The target is a phage ABA sandwich domain-containing protein from a Pseudomonadota bacterium, possibly one domain of it: MLKNDPATMPASKTLNNLIAEEFMKLVPWPEQDPWKPGKLFKSRPAVEGEKPKPIEAPDYSGKIAPAWRVLEKINRQHPVELKSDITGQWFVKFGKRSVVGETAPLAICRAALLSLRPAREIEEDSSEY

The starting binder is a nanobody, numbered sequentially along its chain: EVQLVESGGGLVQPGGSLRLSCAASGVDPGFNIMGWFRQAPGKGREFVATHLSLGGYGRTNYADSVKGRFTISRDNAGNSVYLQMNSLRAEDTAVYYCLFVDLYVGPGAPPRPYWGQGTQVTVSS

This is the structural model for those sequences.
């Protein structure tokens, strides 16, 4: 299995941190190693004037509620489909691309990472989905 | 086993240029961070530049002190990283360490940074 493909990234705190920073655009709390599993980010205050608090990345790859917010962000730019098959695999289709995961949160996070590619790099993705 | 081999350090005049190289072996290409940290005598190790690779997506990040002067890049195979250092200053004098972090980790296993042995850069008139 090719490790350089977002469609193969496993569920983990590392994946959550990547989704937080690269896709959801949370701002890292200062002075941290970029690979730290417990990496902290600035919260987004619900009330104007409230200061950000240090938080860990939401469990995007493990829990459906945070993953759903990721799916909603994908959907701002692409029509999306989320489905499962009888074997228990989950599929996310967005635009003309698709990814699979053994859970819905994982498939959603893999789709989010894949969506970071420039548009000209998606033309040759698998059509057999 | 991950091994990192650095090269390209040396003595250079202020305003000069150097190109550092780091070749990684025992690594899988793909989801990783490669980059450079440096340590001046009597100081802690400080961030210089990184390249994040996520399967066709890449993002570079630079310390403010080197932006516009240093450029990080990778070869096409993704196993080597380079640091082009232009407009060098005395304060750039340090040992430069190559970094590799494998981001392909399972649940409960944190990413592990690997460091090179360092290459000396001396900027002196």

All structures and outcomes here are computed rather than measured, with each effect drawn from a comparison of predicted interfaces.

## Variant 1: G30Y, Y57F, V105N

The binder's Y57, in CDR2, hydrogen-bonds to target E22 and rests against E22 and L116. G30 in CDR1 grazes target K3 and N4, and V105 in CDR3 grazes P10 and T14. Do G30Y, Y57F and V105N give the target a stronger partner than the starting design?

Result: No, a far weaker one is predicted, with no reliable binding pose. Phenylalanine lacks the hydroxyl that could bond to E22, though the other replacements may share the blame.

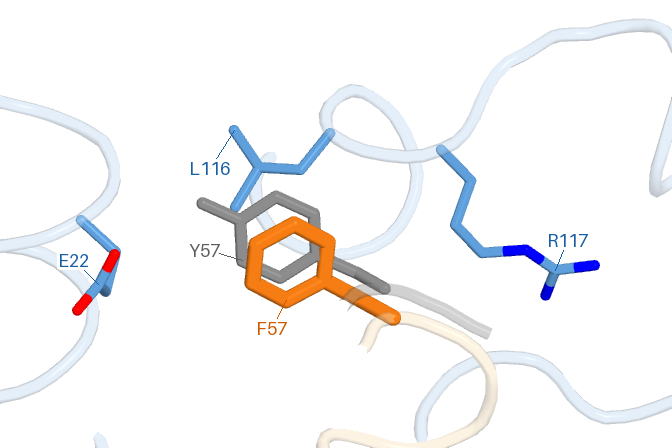
Y57F beside target E22, L116 and R117, with the old side chain gray, the new one orange and target residues blue. These views use one predicted model apiece and draw its polar contacts as dashes; the discussion ignores those that don't recur across predictions.

## Variant 2: P29Y, Y57D, P113G

The starting design remains the parent. Its P29 brushes target K3 and N4, Y57 holds E22, and P113 in CDR3 lies against W35. With P29Y, Y57D and P113G, does binding go down?

Result: Yes, predicted binding drops sharply, and the binder's placement becomes uncertain. Aspartate at 57 would put a negative charge near target E22, a plausible source of repulsion.

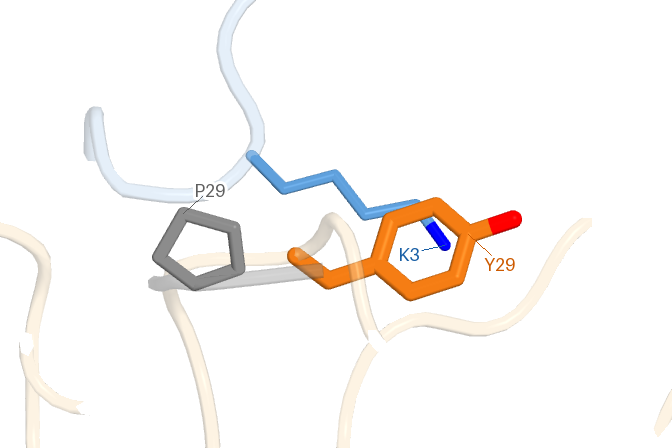
P29Y near target K3, laid onto the parent's pose.

## Variant 3: Y104F, P113G

In CDR3, Y104 contacts target K3, T8, M9 and P10 and hydrogen-bonds to T8, while P113 meets W35. How do Y104F and P113G rate as modifications?

Result: Harmful to predicted binding, most likely. F104 touches target N4, M9 and P10 but cannot keep the hydrogen bonds, and G113 leaves W35. Binder L54 gains a backbone bond to target R117 but loses L18, and Y57 loses its packing against E22. Either replacement could be responsible.

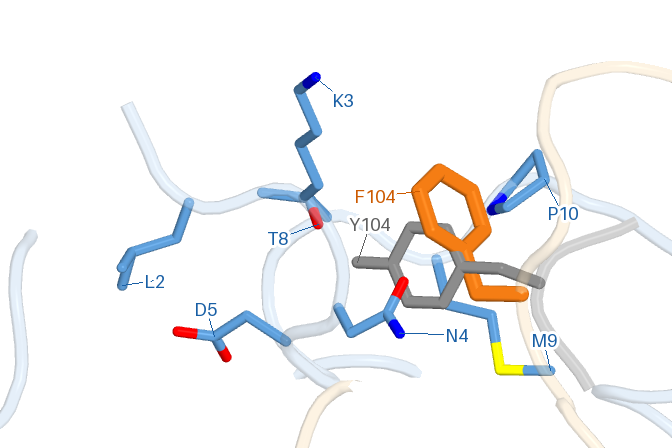
Y104F among target K3, N4, T8, M9 and P10.

## Variant 4: Y57R, P110M

Y57 sits against target E22 and L116, and P110 in CDR3 against P37. What happens to affinity with Y57R and P110M?

Result: Predicted affinity falls steeply, and no convincing complex forms. Arginine could in principle pair with E22, so charge alone may be a poor substitute for the ring, although P110M clouds that inference.

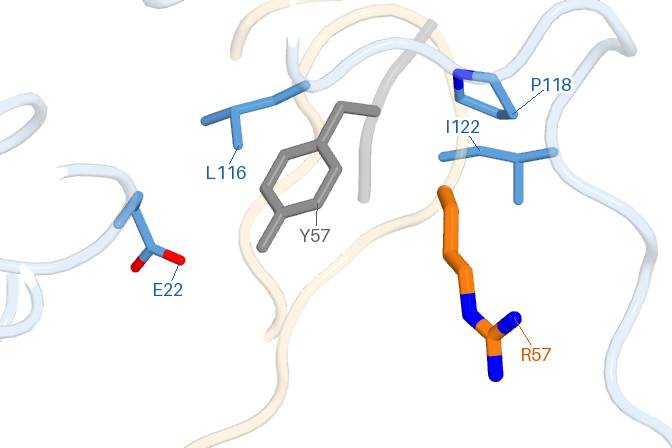
Y57R near target E22, L116, P118 and I122.

## Variant 5: I33D, G56R, Y57D

In CDR1, I33 contacts target P34. In CDR2, G56 skims N4, P118 and E121, and Y57 bonds to E22. Is the binder worse after I33D, G56R and Y57D?

Result: Yes, it is predicted to bind far worse, without a dependable pose. Aspartate probably suits neither the nonpolar P34 nor the acidic E22.

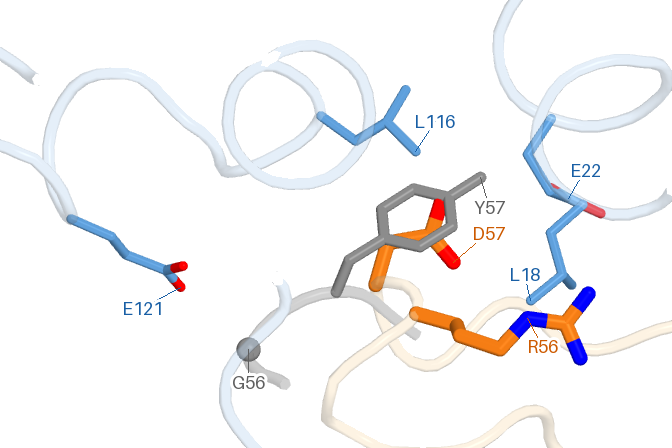
G56R and Y57D near target L18, E22, L116 and E121, laid onto the parent's pose.

## Variant 6: D28R, G108D

D28 in CDR1 forms a salt bridge with target K3, while G108 in CDR3 has no lasting contact. Do D28R and G108D improve complementarity?

Result: Yes, predicted binding improves, and this variant becomes the parent. R28 gives up the salt bridge and settles against target N4, while D108 stays clear of the target. These contacts do not readily explain the gain.

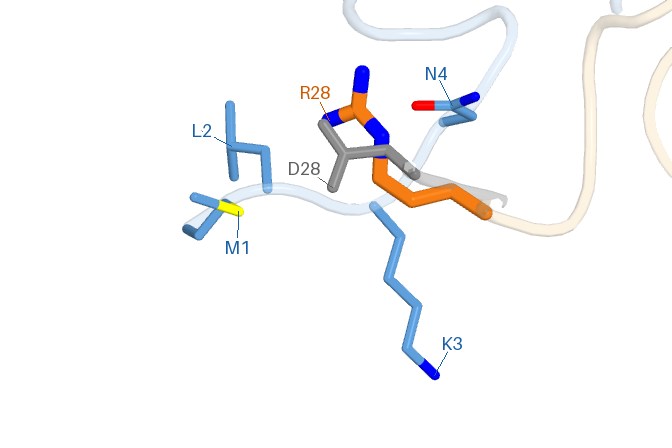
D28R beside target M1, L2, K3 and N4.

## Variant 7: R28D, Y104I

The parent's R28 touches target N4. Its Y104 contacts N4, T8 and M9 and hydrogen-bonds to T8. Do R28D and Y104I make a stronger partner?

Result: No, a weaker one is predicted. D28 only grazes target K3 and N4, and I104 keeps just N4. Binder I33 loses P34, while R59 loses its salt bridge to E21 and approaches the like-charged K25. The cost seems spread across the interface.

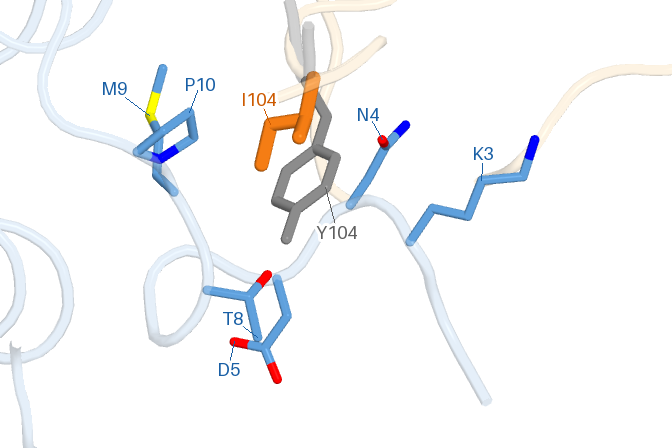
Y104I among target N4, T8, M9 and P10.

## Variant 8: R28D, I33T

R28 lies against target N4, and I33 against P34 and W35. If R28D and I33T go in, does binding go down?

Result: Yes, it drops a long way in the prediction. D28 regains the K3 salt bridge and binder P29 gains a backbone bond to N4, but T33 loses contact, Y104 leaves N4 and P111 leaves T14. In this setting, the lost packing may outweigh the polar gains.

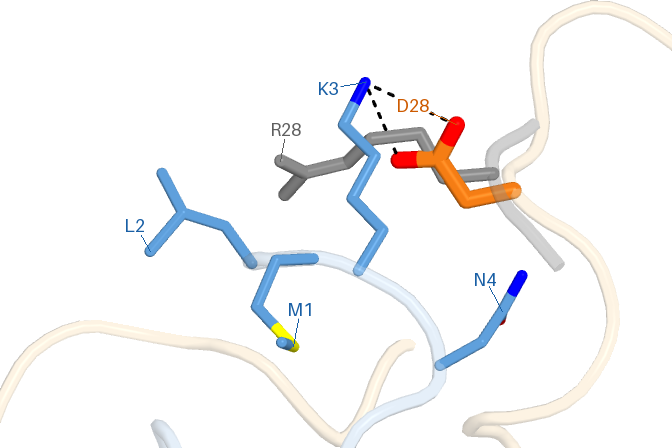
R28D beside target M1, L2, K3 and N4.

## Variant 9: P29S, Y104I

P29 only brushes target N4, while Y104 bonds to T8 and contacts N4 and M9. How do P29S and Y104I rate?

Result: Beneficial to predicted binding, most likely, and both carry forward. S29 meets target K3, I104 nestles against T8 and M9, and binder L103 gains L18. The tyrosine's hydrogen bonds appear dispensable here. Since Y104I lost when paired with R28D, its value probably depends on the nearby CDR1 loop.

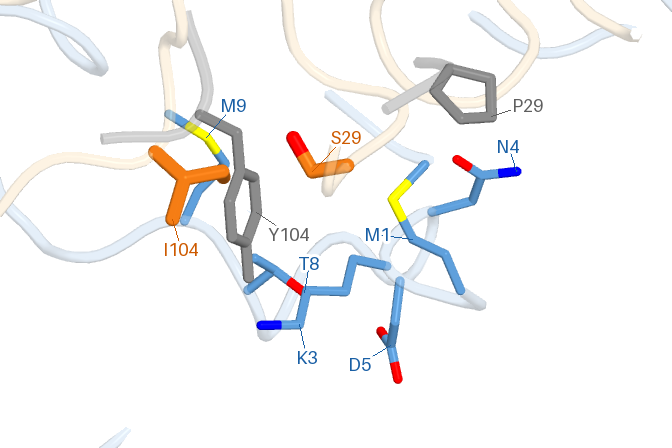
Y104I and P29S near target K3, N4, T8 and M9.

## Variant 10: S29I, L52V, P107K

In the new parent, S29 contacts target K3, L52 in CDR2 rests on E22, and P107 in CDR3 skims A11 and S12. What do S29I, L52V and P107K do to affinity?

Result: Predicted affinity falls sharply, and the pose shifts. I29 contacts target M1 and K3 and forms backbone bonds with L2 and N4, but the shorter V52 scarcely reaches E22, and K107 only grazes P10 and A11. Binder F31 loses M9 and L103 loses T14, suggesting that the terminal contacts come at the expense of central ones.

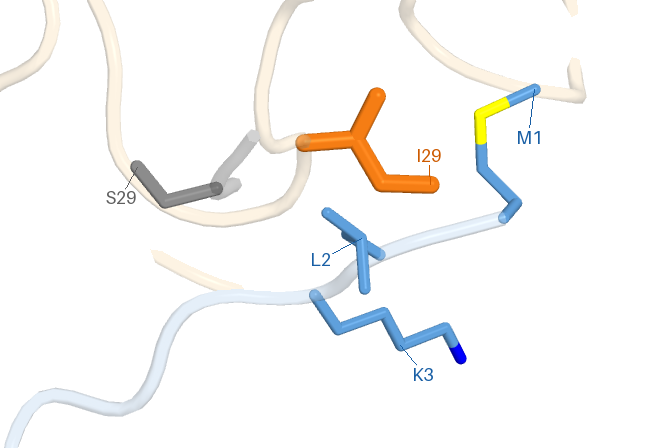
S29I beside target M1, L2 and K3.

## Variant 11: V27Q, Y57G

V27 in CDR1 makes no persistent contact, whereas Y57 engages target E22 and L116. Is the binder worse after V27Q and Y57G?

Result: Yes, predicted binding is far worse, with no trustworthy pose. Glycine removes both ring and hydroxyl, making Y57G the likelier cause.

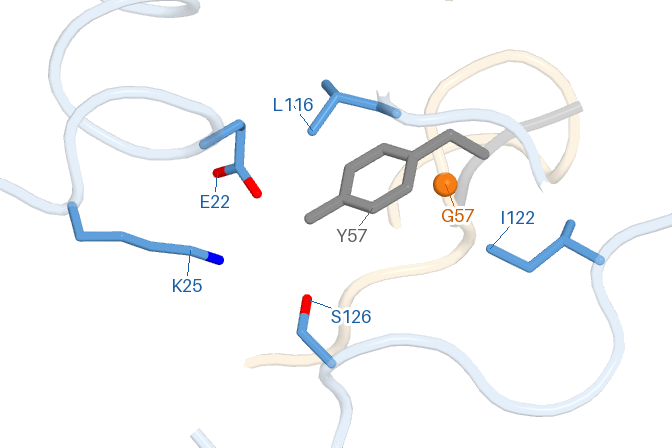
Y57G near target E22, K25 and L116, laid onto the parent's pose.

## Variant 12: R28D, I33T, P110E

R28 now grazes target K3, I33 contacts P34, and P110 lies against P37. Do R28D, I33T and P110E improve complementarity?

Result: Yes, modelled binding improves, giving a new parent. D28 and T33 only brush target K3 and W35, respectively, but E110 forms salt bridges with K36 and K39. Binder F47 picks up P34, L103 gains P37 and V105 gains T14. The lysine pairing is an appealing explanation, since R28D and I33T lost badly in variant 8, but that parent differed at 29 and 104.

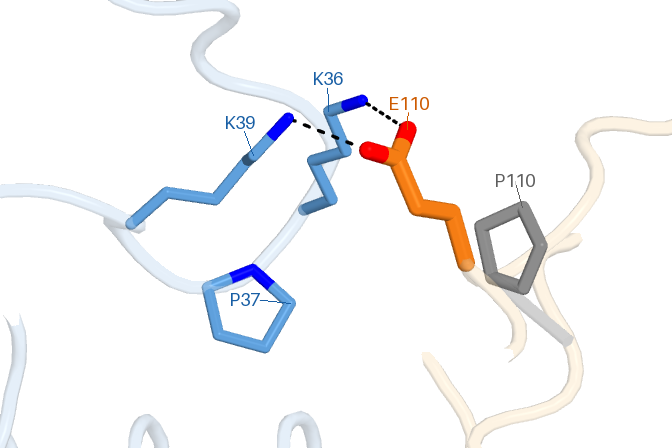
P110E beside target K36, P37 and K39.

## Variant 13: T33R, D108S, P111M

The parent's T33 lightly touches target W35, D108 brushes K13, and P111 skims T14, W35 and P37. Do T33R, D108S and P111M make a stronger partner?

Result: No, a much weaker one is predicted. S108 loses contact, M111 adds none, and R33 lands near target K39, where repulsion is likely. Binder F47 loses P34 and L54 loses E22, while R59 parts from E21 and nears K25.

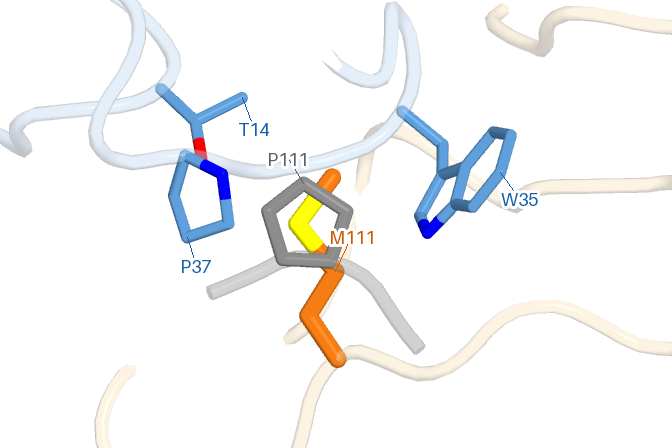
P111M near target T14, W35 and P37.

## Variant 14: G30D, F31Q, G55H

G30 shares a backbone hydrogen bond with target K3, F31 sits among N4, D5, P6 and M9, and G55 makes a backbone bond to R117. With G30D, F31Q and G55H, does binding go down?

Result: Yes, predicted binding drops steeply, and no clear pose emerges. Glutamine sacrifices the ring, and side chains at the glycines may disturb close backbone approaches.

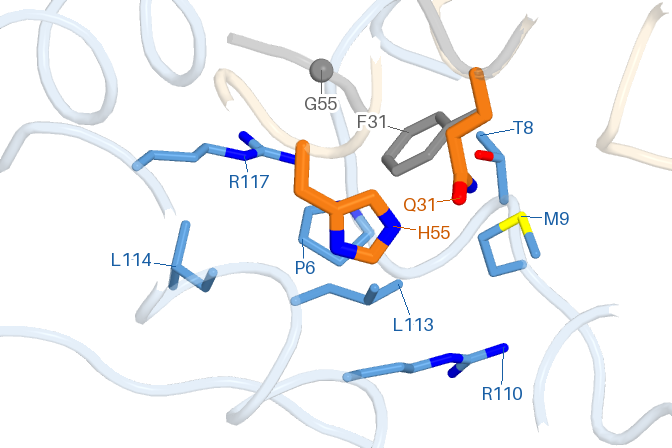
F31Q and G55H near target P6, M9, L113 and R117, laid onto the parent's pose.

## Variant 15: G30Q, R59N, P107E

G30 and P107 form backbone bonds with target K3 and K13, respectively, and R59 in CDR2 makes salt bridges with E21 and E22. How do G30Q, R59N and P107E rate?

Result: Very harmful to predicted binding, most likely. Both backbone bonds disappear, and the neutral N59 manages only a hydrogen bond to E22. Binder L54 loses E22 and I104 loses T8. The missing charge pairing probably contributes.

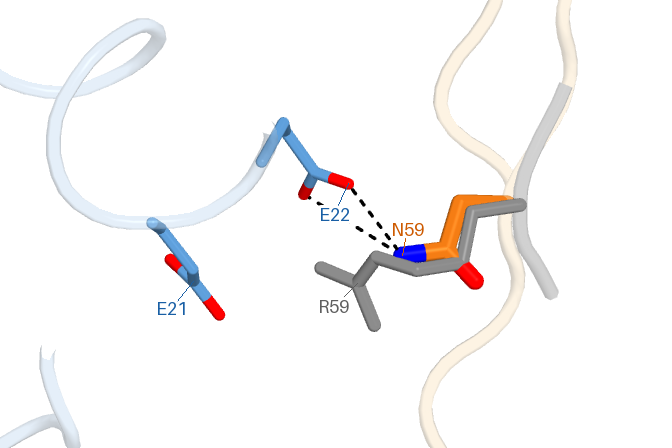
R59N beside target E21 and E22.

## Variant 16: G55F, L99P, L103D

G55 bonds to target R117. In CDR3, L99 contacts W35, and L103 contacts T14, L18 and P37. What happens to affinity with G55F, L99P and L103D?

Result: Predicted affinity falls heavily, leaving the pose unresolved. Phenylalanine could crowd the backbone, proline could distort the base of CDR3, and aspartate would bring charge to a largely nonpolar patch.

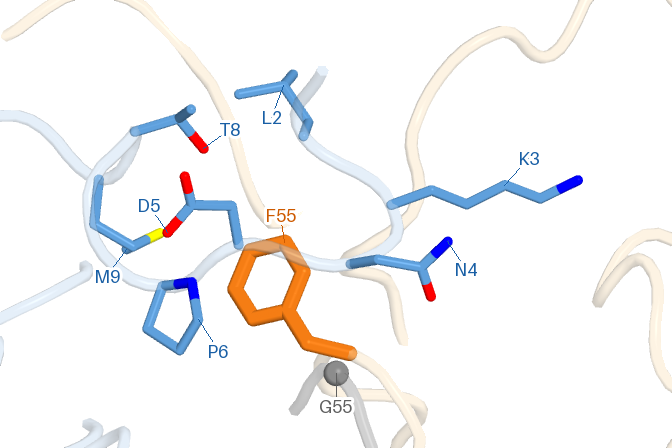
G55F with target residues including N4, D5, P6 and M9.

## Variant 17: F31H, E110D

F31 rests among target N4, D5, P6 and M9, and E110 pairs with K36 and K39. Is the binder worse after F31H and E110D?

Result: Yes, it is predicted to bind far worse, with no credible pose. Both changes look conservative, but histidine is more polar and aspartate has less reach, and either could matter.

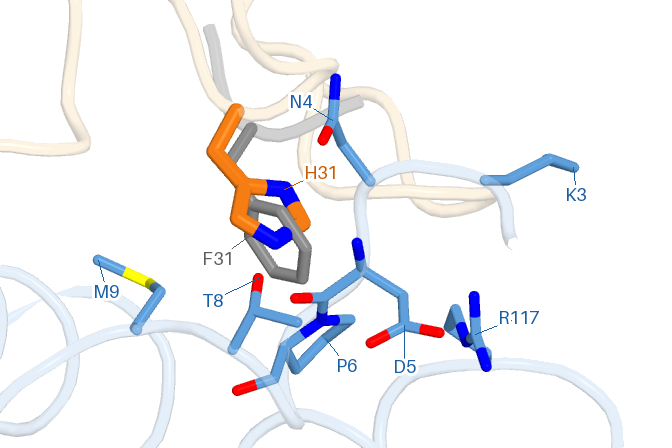
F31H among target N4, D5, P6 and M9.

## What the target wants

Variant 12 is the best design, predicted to bind far better than the start through a confidently modelled interface. It carries P29S, I33T, Y104I, G108D and P110E, with position 28 back to aspartate: EVQLVESGGGLVQPGGSLRLSCAASGVDSGFNTMGWFRQAPGKGREFVATHLSLGGYGRTNYADSVKGRFTISRDNAGNSVYLQMNSLRAEDTAVYYCLFVDLIVGPDAEPRPYWGQGTQVTVSS

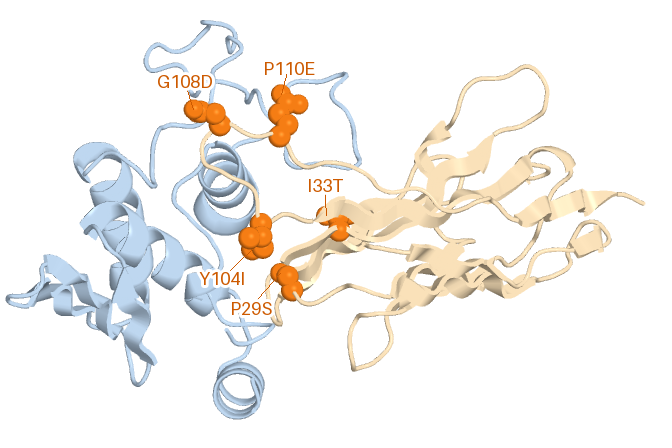
The final complex, with the target pale blue, the binder pale orange and side chains that differ from the start as orange spheres.

The predictions favor complementary charges: binder R59 against target E21 and E22, and binder E110 against K36 and K39. They also favor aromatics, with Y57 at target E22 and L116, and F31 at P6 and M9. Every variant replacing either ring loses its pose, though always alongside other replacements.

Nonpolar side chains supply much of the rest. Binder F37, F47, L99, V101 and P113 cover target P34 and W35, L52 and L54 meet E22, and L103, I104 and V105 span T8, M9, T14, L18 and P37. Binder G30, G55 and P107 make backbone bonds to K3, R117 and K13, respectively.

The predictions argue against enlarging those glycines, putting acids at 57 or 103, or adding positive charge near target K39. Positions 28, 33 and 104 depend on context, so a replacement that loses in one combination may help in another.